The target was a barstar (barnase inhibitor) domain-containing protein from Nitrobacteraceae.

Target sequence: MRLRRWGRAEARPTEEADRIAMRTIELDASNWRTPPDFVSALKAALGAPEWHGSNVVAFVDSMVAGGINALKPPYVIKVVNATKLAPEVIDLIRAVSSAVERTRVRRLARTGEDVAVSLAIGN

Starting minibinder sequence: NANADKALEALKKARKEGDKELALKIFLQMLYQYSDTSEDLIEEYEETGDSEKVIKKLKSAKNYSKKLKKLKKLVVKFVLGGDDEEEEEEEEE

Backbone model:
């Protein structure tokens, strides 16, 4: 039976499509102790190849320039349970997040194309 | 470390498959990890997005670690058609 009140269910696709289009991936930081713990989790979330580098520039290249990670834009990577992280881990997360954002802004200004990727700390 | 061995394996596969863009991306990821002298080139790549321009500059640079020199030879030959000067300046040593 194809009743017209089923059209209300179609409004849900708008909300679901927004969530799907901005795919959110949560990284649980509760057990991270050192910067390598963050790096490993980020690589896994990106589906990075085994030869992927481990520093800020490596992530900026693979996330914004793209072409090597299994995870494709658009996405948001959200670090959760981060309130007890050591300062050096927080600093690295913020360095990657800031560098990705700056590179997105520069690329958009230069080419007119925005690569909708981001990394944020979410509590 | 193990990343260099995996990068070499991936580069050989990209060359066999004719994938020049992937070969360049593999080399750039290794450059970010293993070169202290690459920061200006990395910054230029971030600003321009022009990977071939970057690899042409890398072709002429001489201060590579031993690991990167091997990878550089393979990438430049594959991507730019094998007209680099990699052996001419190293054979004096």
């Amino acid at each position: 039976m194809r009743l017209r009140r089923w059209g209300r269910a179609e409004a849900r696709p708008t909300e679901e499509a927004d969530r799907i289009a901005m795919r959110t991936i949560e990284l649980d930081a509760s057990n991270w102790r050192t910067p390598p713990d963050f790096v490993s989790a980020l690589k896994a979330a990106l589906g990075a190849p085994e030869w992927h580098g481990s520093n800020v520039v490596a992530f900026v290249d693979s996330m914004v320039a793209g072409g090597i990670n299994a995870l494709k834009p658009p996405y948001v990577i959200k670090v959760v349970n981060a309130t007890k992280l050591a300062p050096e881990v927080i600093d690295l997360i913020r360095a990657v997040s800031s560098a990705v954002e700056r590179t997105r802004v520069r690329r958009l200004a230069r080419t007119g194309e925005d690569v909708a990727v981001s990394l944020a700390i979410g509590n | 470390n193990a990343n260099a061995d995996k990068a070499l394996e991936a580069l050989k596969k990209a060359r066999k498959e004719g994938d020049k863009e992937l070969a360049l991306k593999i080399f750039l990821q290794m450059l970010y990890q293993y070169s202290d002298t690459s920061e200006d080139l990395i910054e230029e790549y971030e600003e321009t997005g022009d990977s071939e321009k970057v690899i042409k500059k890398l072709k002429s640079a001489k201060n590579y670690s031993k690991k990167l020199k091997k990878l550089k030879k393979l990438v430049v030959k594959f991507v730019l058609g094998g007209d680099d000067e990699e052996e001419e300046e190293e054979e004096e040593e």

All structures and binding outcomes described here were computed, and none was measured in an experiment.

The first candidate carried the binder change Tyr32→Asp and, modelled with the target, was seemingly a far weaker binder than the starting design, the initial reference. Tyr32, in the second helix, had lain against the target's Val57, Ala58 and Asp61, hydrogen-bonding to Asp61 and, through its own backbone, to Asn55. The variant could not be placed reliably. Aspartate probably sacrificed the ring's packing while bringing a negative charge near Asp61.

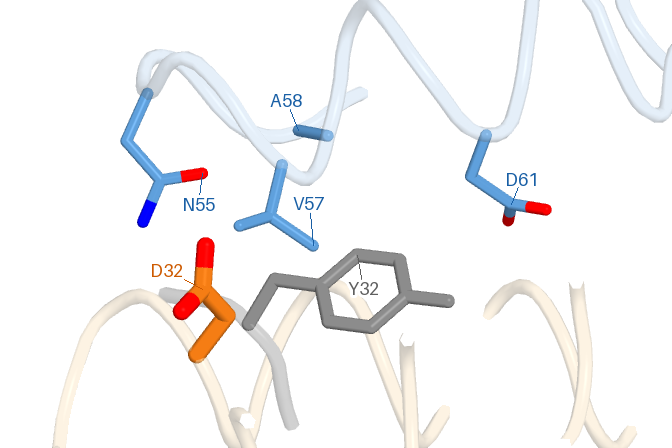
Tyr32→Asp overlaid on the earlier pose near Asn55, Val57, Ala58 and Asp61, with the old side chain gray, the new one orange and target residues blue. Here and below, any dashes link polar atoms that lie close in one sampled model; a bond that most other predictions lack is treated as absent in the text.

With Gln29→His and Ser51→Ala together, predicted recognition of the target was about the same, and the reference stood. Gln29, in the second helix, had nestled among the target's Trp51, His52, Ala58 and Ile68 and hydrogen-bonded to the backbone of Gly53 and Ala58. Histidine kept this packing and the Gly53 bond but traded the Ala58 bond for one to Asp61, suggesting an even exchange amid other small rearrangements. Binder position 51, in the fourth helix, made no lasting contact in either form.

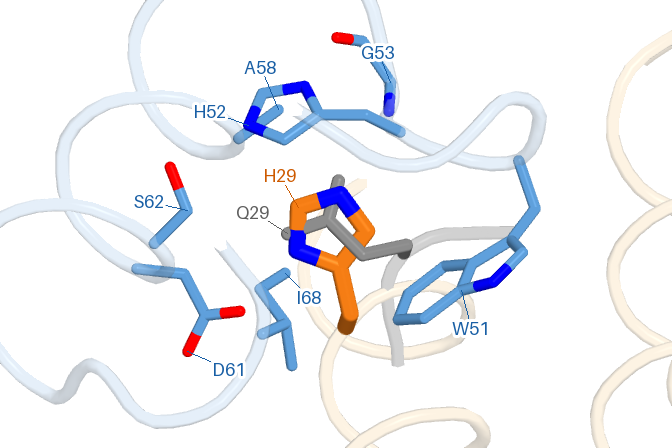
Gln29→His among the target's Trp51, His52, Gly53, Ala58, Asp61 and Ile68.

Judged against the reference, Lys25→Arg conferred diminished predicted binding. From the second helix, lysine had reached the target's Gly67 and Ile68 and hydrogen-bonded to the Gly66 backbone. Arginine still touched Ile68 but left the glycines and formed a salt bridge with Asp61. The new ion pair apparently did not repay the lost fit against that loop.

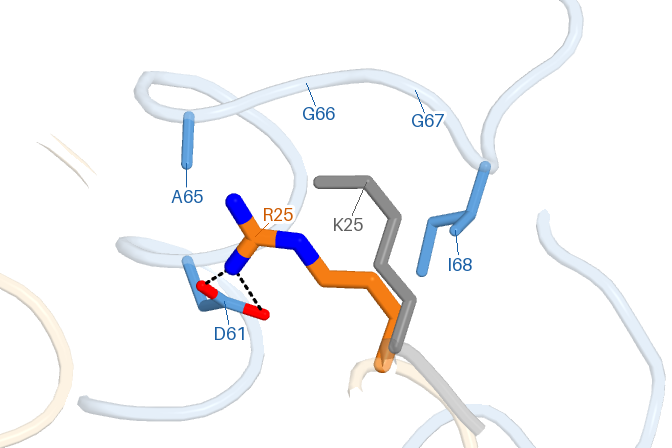
Lys25→Arg beside the target's Asp61, Gly66, Gly67 and Ile68.

The Gln33→Leu candidate appeared a much weaker binder in the model, which found no dependable arrangement for the complex. Gln33, also in the second helix, had only grazed the target's Gly53 and Ser54, too little contact to explain so large a loss. Possibly a nonpolar side chain was ill suited to the loop's polar backbone.

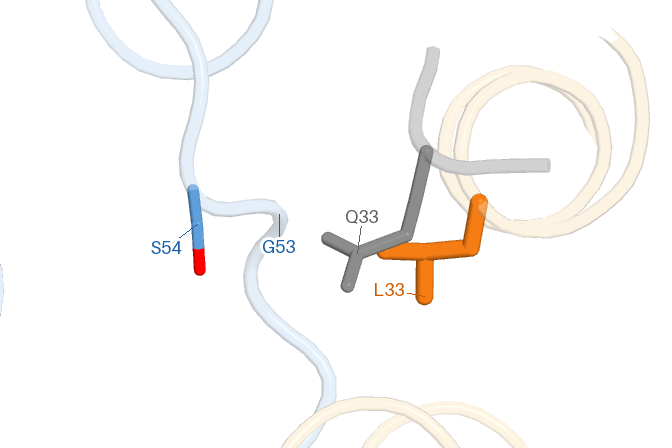
Gln33→Leu overlaid on the earlier pose near the target's Gly53 and Ser54.

In the Leu41→Val candidate, predicted recognition was better, and it became the reference. Neither residue at this third-helix position made sustained contact with the target, so the contacts offered no explanation. The smaller side chain may have altered how the binder's helices sat together.

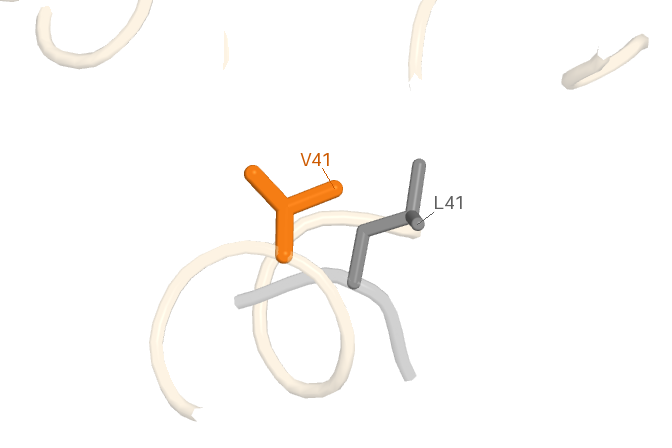
Leu41→Val, with no target residue near enough to be drawn.

Relative to this reference, Ile42→Gln with Glu90→Asp improved predicted binding, and both changes were carried forward. Ile42, in the third helix, had touched only the target's Val57. Glutamine preserved that contact and extended its amide to hydrogen-bond with Asp61. The binder's Glu46 also gained contact with the target's Thr103 and a salt bridge to Arg107. Position 90, in the acidic tail, stayed off the interface. Gln42 was thus the likelier contributor, although neither change was tested alone.

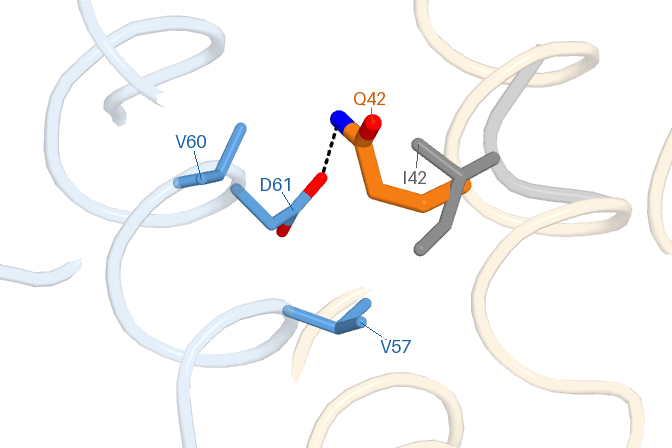
Ile42→Gln beside the target's Val57, Val60 and Asp61.

The candidate combining Lys25→Thr and Tyr32→Ile was modelled as a weaker binder and was set aside. Threonine touched the target's Asp61 and Ile68 but lost lysine's hold on Gly66 and Gly67. Isoleucine retained contact with Val57 and Ala58 without tyrosine's hydrogen bonds. The binder also moved on the target, and its Gln33 and Gln42 lost their bonds to Ser54 and Asp61, respectively. Nonpolar contact seemed insufficient, though the cost could not be divided between the changes.

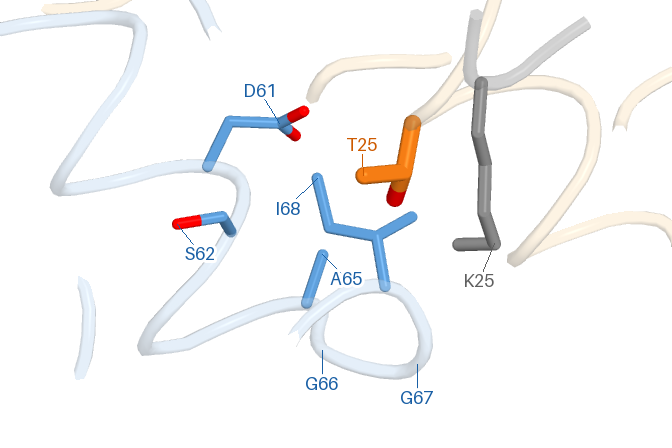
Lys25→Thr near the target's Asp61, Gly66, Gly67 and Ile68.

With Lys6→Tyr, computed recognition was far poorer, and no credible binding mode emerged. Lys6, in the first helix, had rested against the target's Glu50 and formed a salt bridge with it. A neutral, bulky ring could not reproduce that pairing and may also have crowded the site.

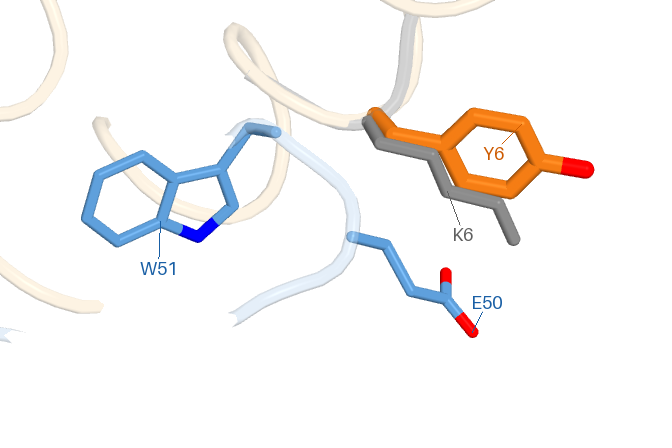
Lys6→Tyr overlaid on the earlier pose near the target's Glu50 and Trp51.

Compared with the reference, Glu39→Tyr reduced predicted binding. Glutamate, in the third helix, had merely brushed the target's Val57, whereas tyrosine settled against it. The added hydrophobic contact did not account for the decline, and the cause remained unclear.

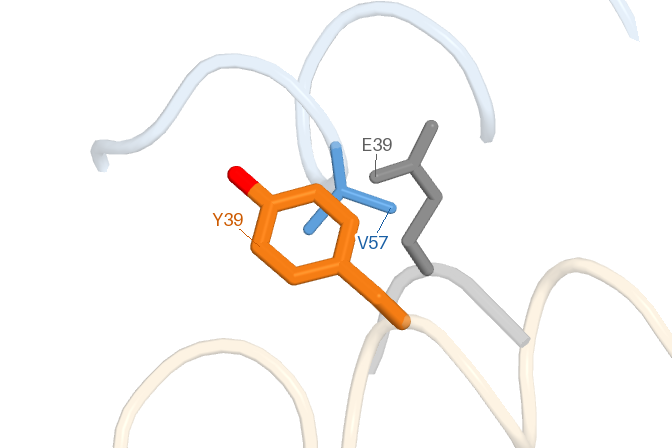
Glu39→Tyr beside the target's Val57.

A candidate pairing Tyr32→Asp with Gln42→His was seemingly a far weaker binder, with no trustworthy model of the complex. Both replaced residues had touched the target's Val57 and hydrogen-bonded to Asp61. Since Asp32 alone had already been severely damaging, little could be inferred about histidine.

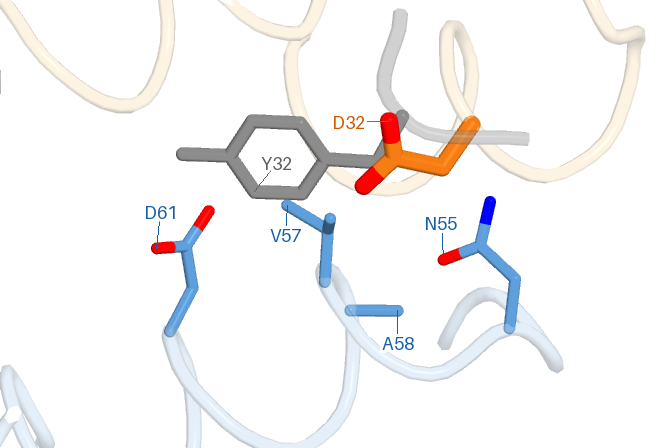
Tyr32→Asp near the target's Asn55, Val57, Ala58 and Asp61.

In the Met30→Arg candidate, recognition was predicted to be better, and the change joined the reference. Methionine, in the second helix, had leaned on the target's Trp51. Arginine maintained that contact and added a hydrogen bond to the Trp51 backbone. Its long aliphatic stem and polar tip probably allowed it to do both jobs.

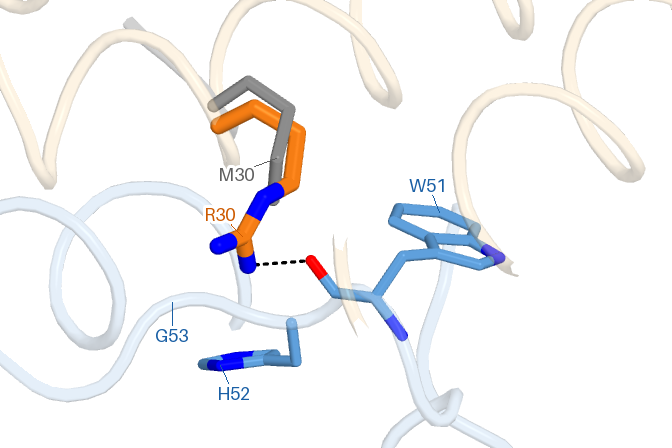
Met30→Arg beside the target's Trp51, His52 and Gly53.

Against the updated reference, Gln29→Thr sharply diminished predicted binding. The shorter threonine still touched the target's Trp51 and His52 but no longer reached Ala58 or Ile68, and it lost glutamine's hydrogen bonds to His52, Gly53 and Ala58. Nearby, the binder's Arg30 ceased to lie against Trp51, and Tyr32 lost its bond to Asp61. Given that histidine had been tolerated, the site seemed to require a polar side chain long enough to span it.

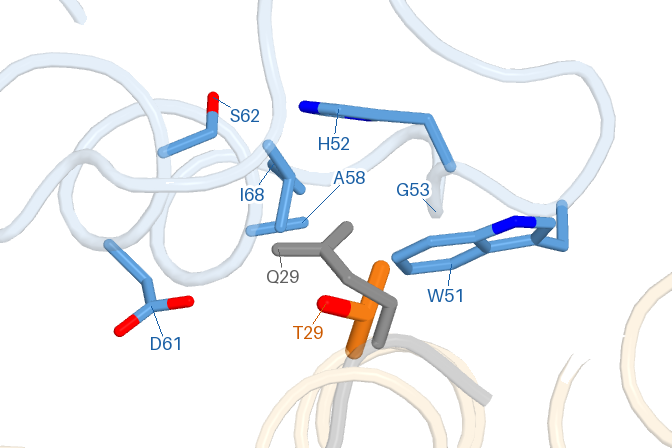
Gln29→Thr among the target's Trp51, His52, Gly53, Ala58, Asp61 and Ile68.

The candidate bearing Lys25→Arg and Tyr32→Asp appeared much weaker when modelled with the target. Arginine again paired with the target's Asp61, this time keeping the Gly66 backbone bond but losing contact with Gly67 and Ile68. Asp32 only skimmed Asn55, leaving none of tyrosine's contacts with Val57, Ala58 and Asp61. Each change had been unfavorable alone, and combining them brought no rescue.

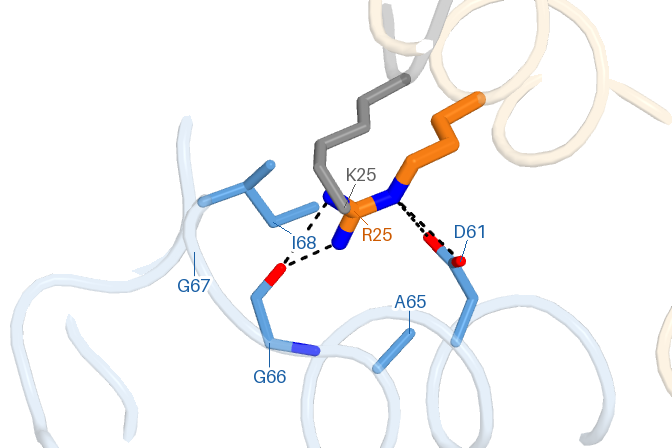
Lys25→Arg near the target's Asp61, Gly66, Gly67 and Ile68.

With Tyr32→Asp alone, now in the reference containing Val41, Gln42, Asp90 and Arg30, predicted recognition was again far poorer. The complex could not be modelled with assurance. The gains made elsewhere apparently could not replace tyrosine's packing and its bond to the target's Asp61.

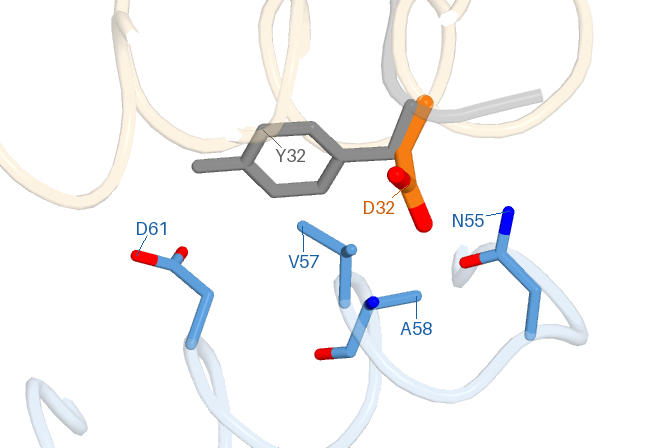
Tyr32→Asp overlaid on the earlier pose near the target's Asn55, Val57, Ala58 and Asp61.

Measured against the reference in the model, Gln42→Val greatly reduced predicted binding. Valine scarcely reached the target's Val57 and could not hydrogen-bond to Asp61. The binder repositioned, its Glu46 losing close contact with Thr103 and Arg107 and its Gln33 losing the bond to Ser54. With isoleucine also lacking the Asp61 bond, the result suggested that both reach and a polar tip helped here.

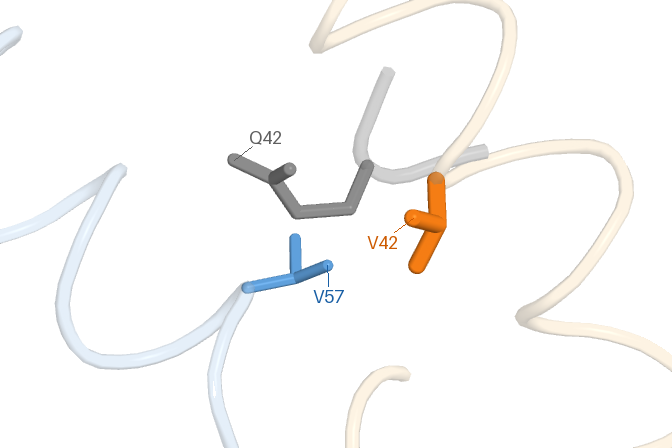
Gln42→Val near the target's Val57, with the old binder overlaid on the new pose.

The Gln33→Asn candidate was modelled as a weaker binder and was not retained. In the reference, Gln33 lay against the target's Gly53 and hydrogen-bonded to the Ser54 backbone. Asparagine, one methylene shorter, kept the bond but lost the Gly53 contact. This milder loss than with leucine suggested that the amide mattered most and that length refined the fit.

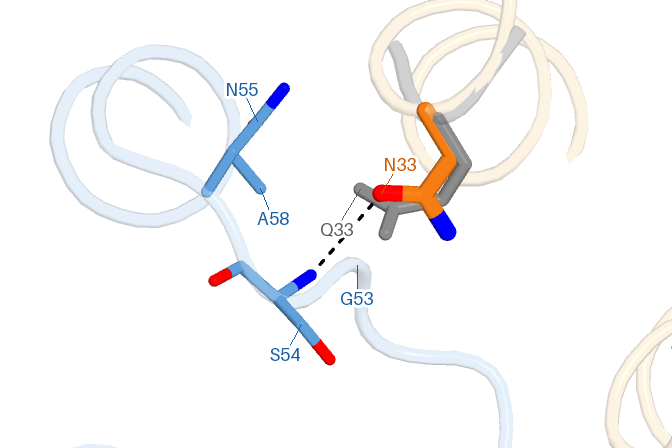
Gln33→Asn beside the target's Gly53, Ser54, Asn55 and Ala58.

The best design overall was therefore the reference carrying Met30→Arg, Leu41→Val, Ile42→Gln and Glu90→Asp. It was predicted to bind far better than the starting design, through a confidently modelled interface.

Final minibinder sequence: NANADKALEALKKARKEGDKELALKIFLQRLYQYSDTSEDVQEEYEETGDSEKVIKKLKSAKNYSKKLKKLKKLVVKFVLGGDDEEEEEDEEE

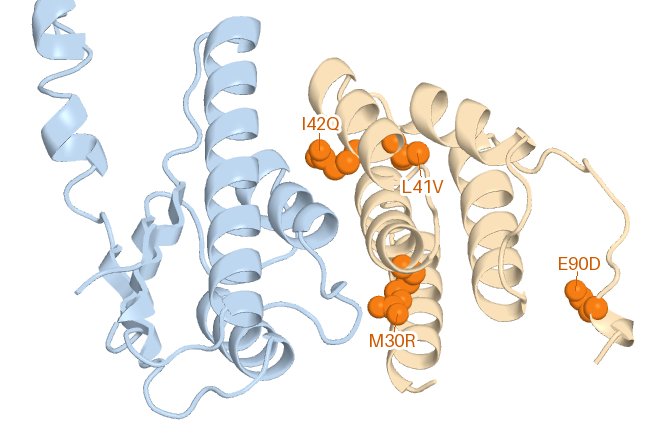
The final complex, with the target pale blue, the binder pale orange and side chains differing from the start shown as orange spheres.

The predictions favored a binder that enclosed the target's Trp51 with Ala7, Ala10, Leu22 and Ile26 while supplying long polar side chains to the neighboring loop backbone. Binder position 29 needed reach and hydrogen bonding, provided by glutamine or, about equally, histidine. Arginine was preferred at 30 and glutamine at 33. Lysine was favored at 6, opposite the target's Glu50, and at 25, against its Gly66–Ile68 loop.

On the target's adjoining helix, the models favored residues that both covered Val57 and hydrogen-bonded to Asp61, namely the binder's Tyr32 and Gln42. The binder's Glu46 paired with the target's Arg107 and Arg110, though it was never varied, and Val41 helped without direct contact. The changes to avoid, on these predictions, were an acid at 32, shorter side chains at 29, 33 or 42, leucine at 33, arginine at 25 and tyrosine at 6 or 39. A new salt bridge or hydrophobic contact was not in itself enough to improve predicted binding.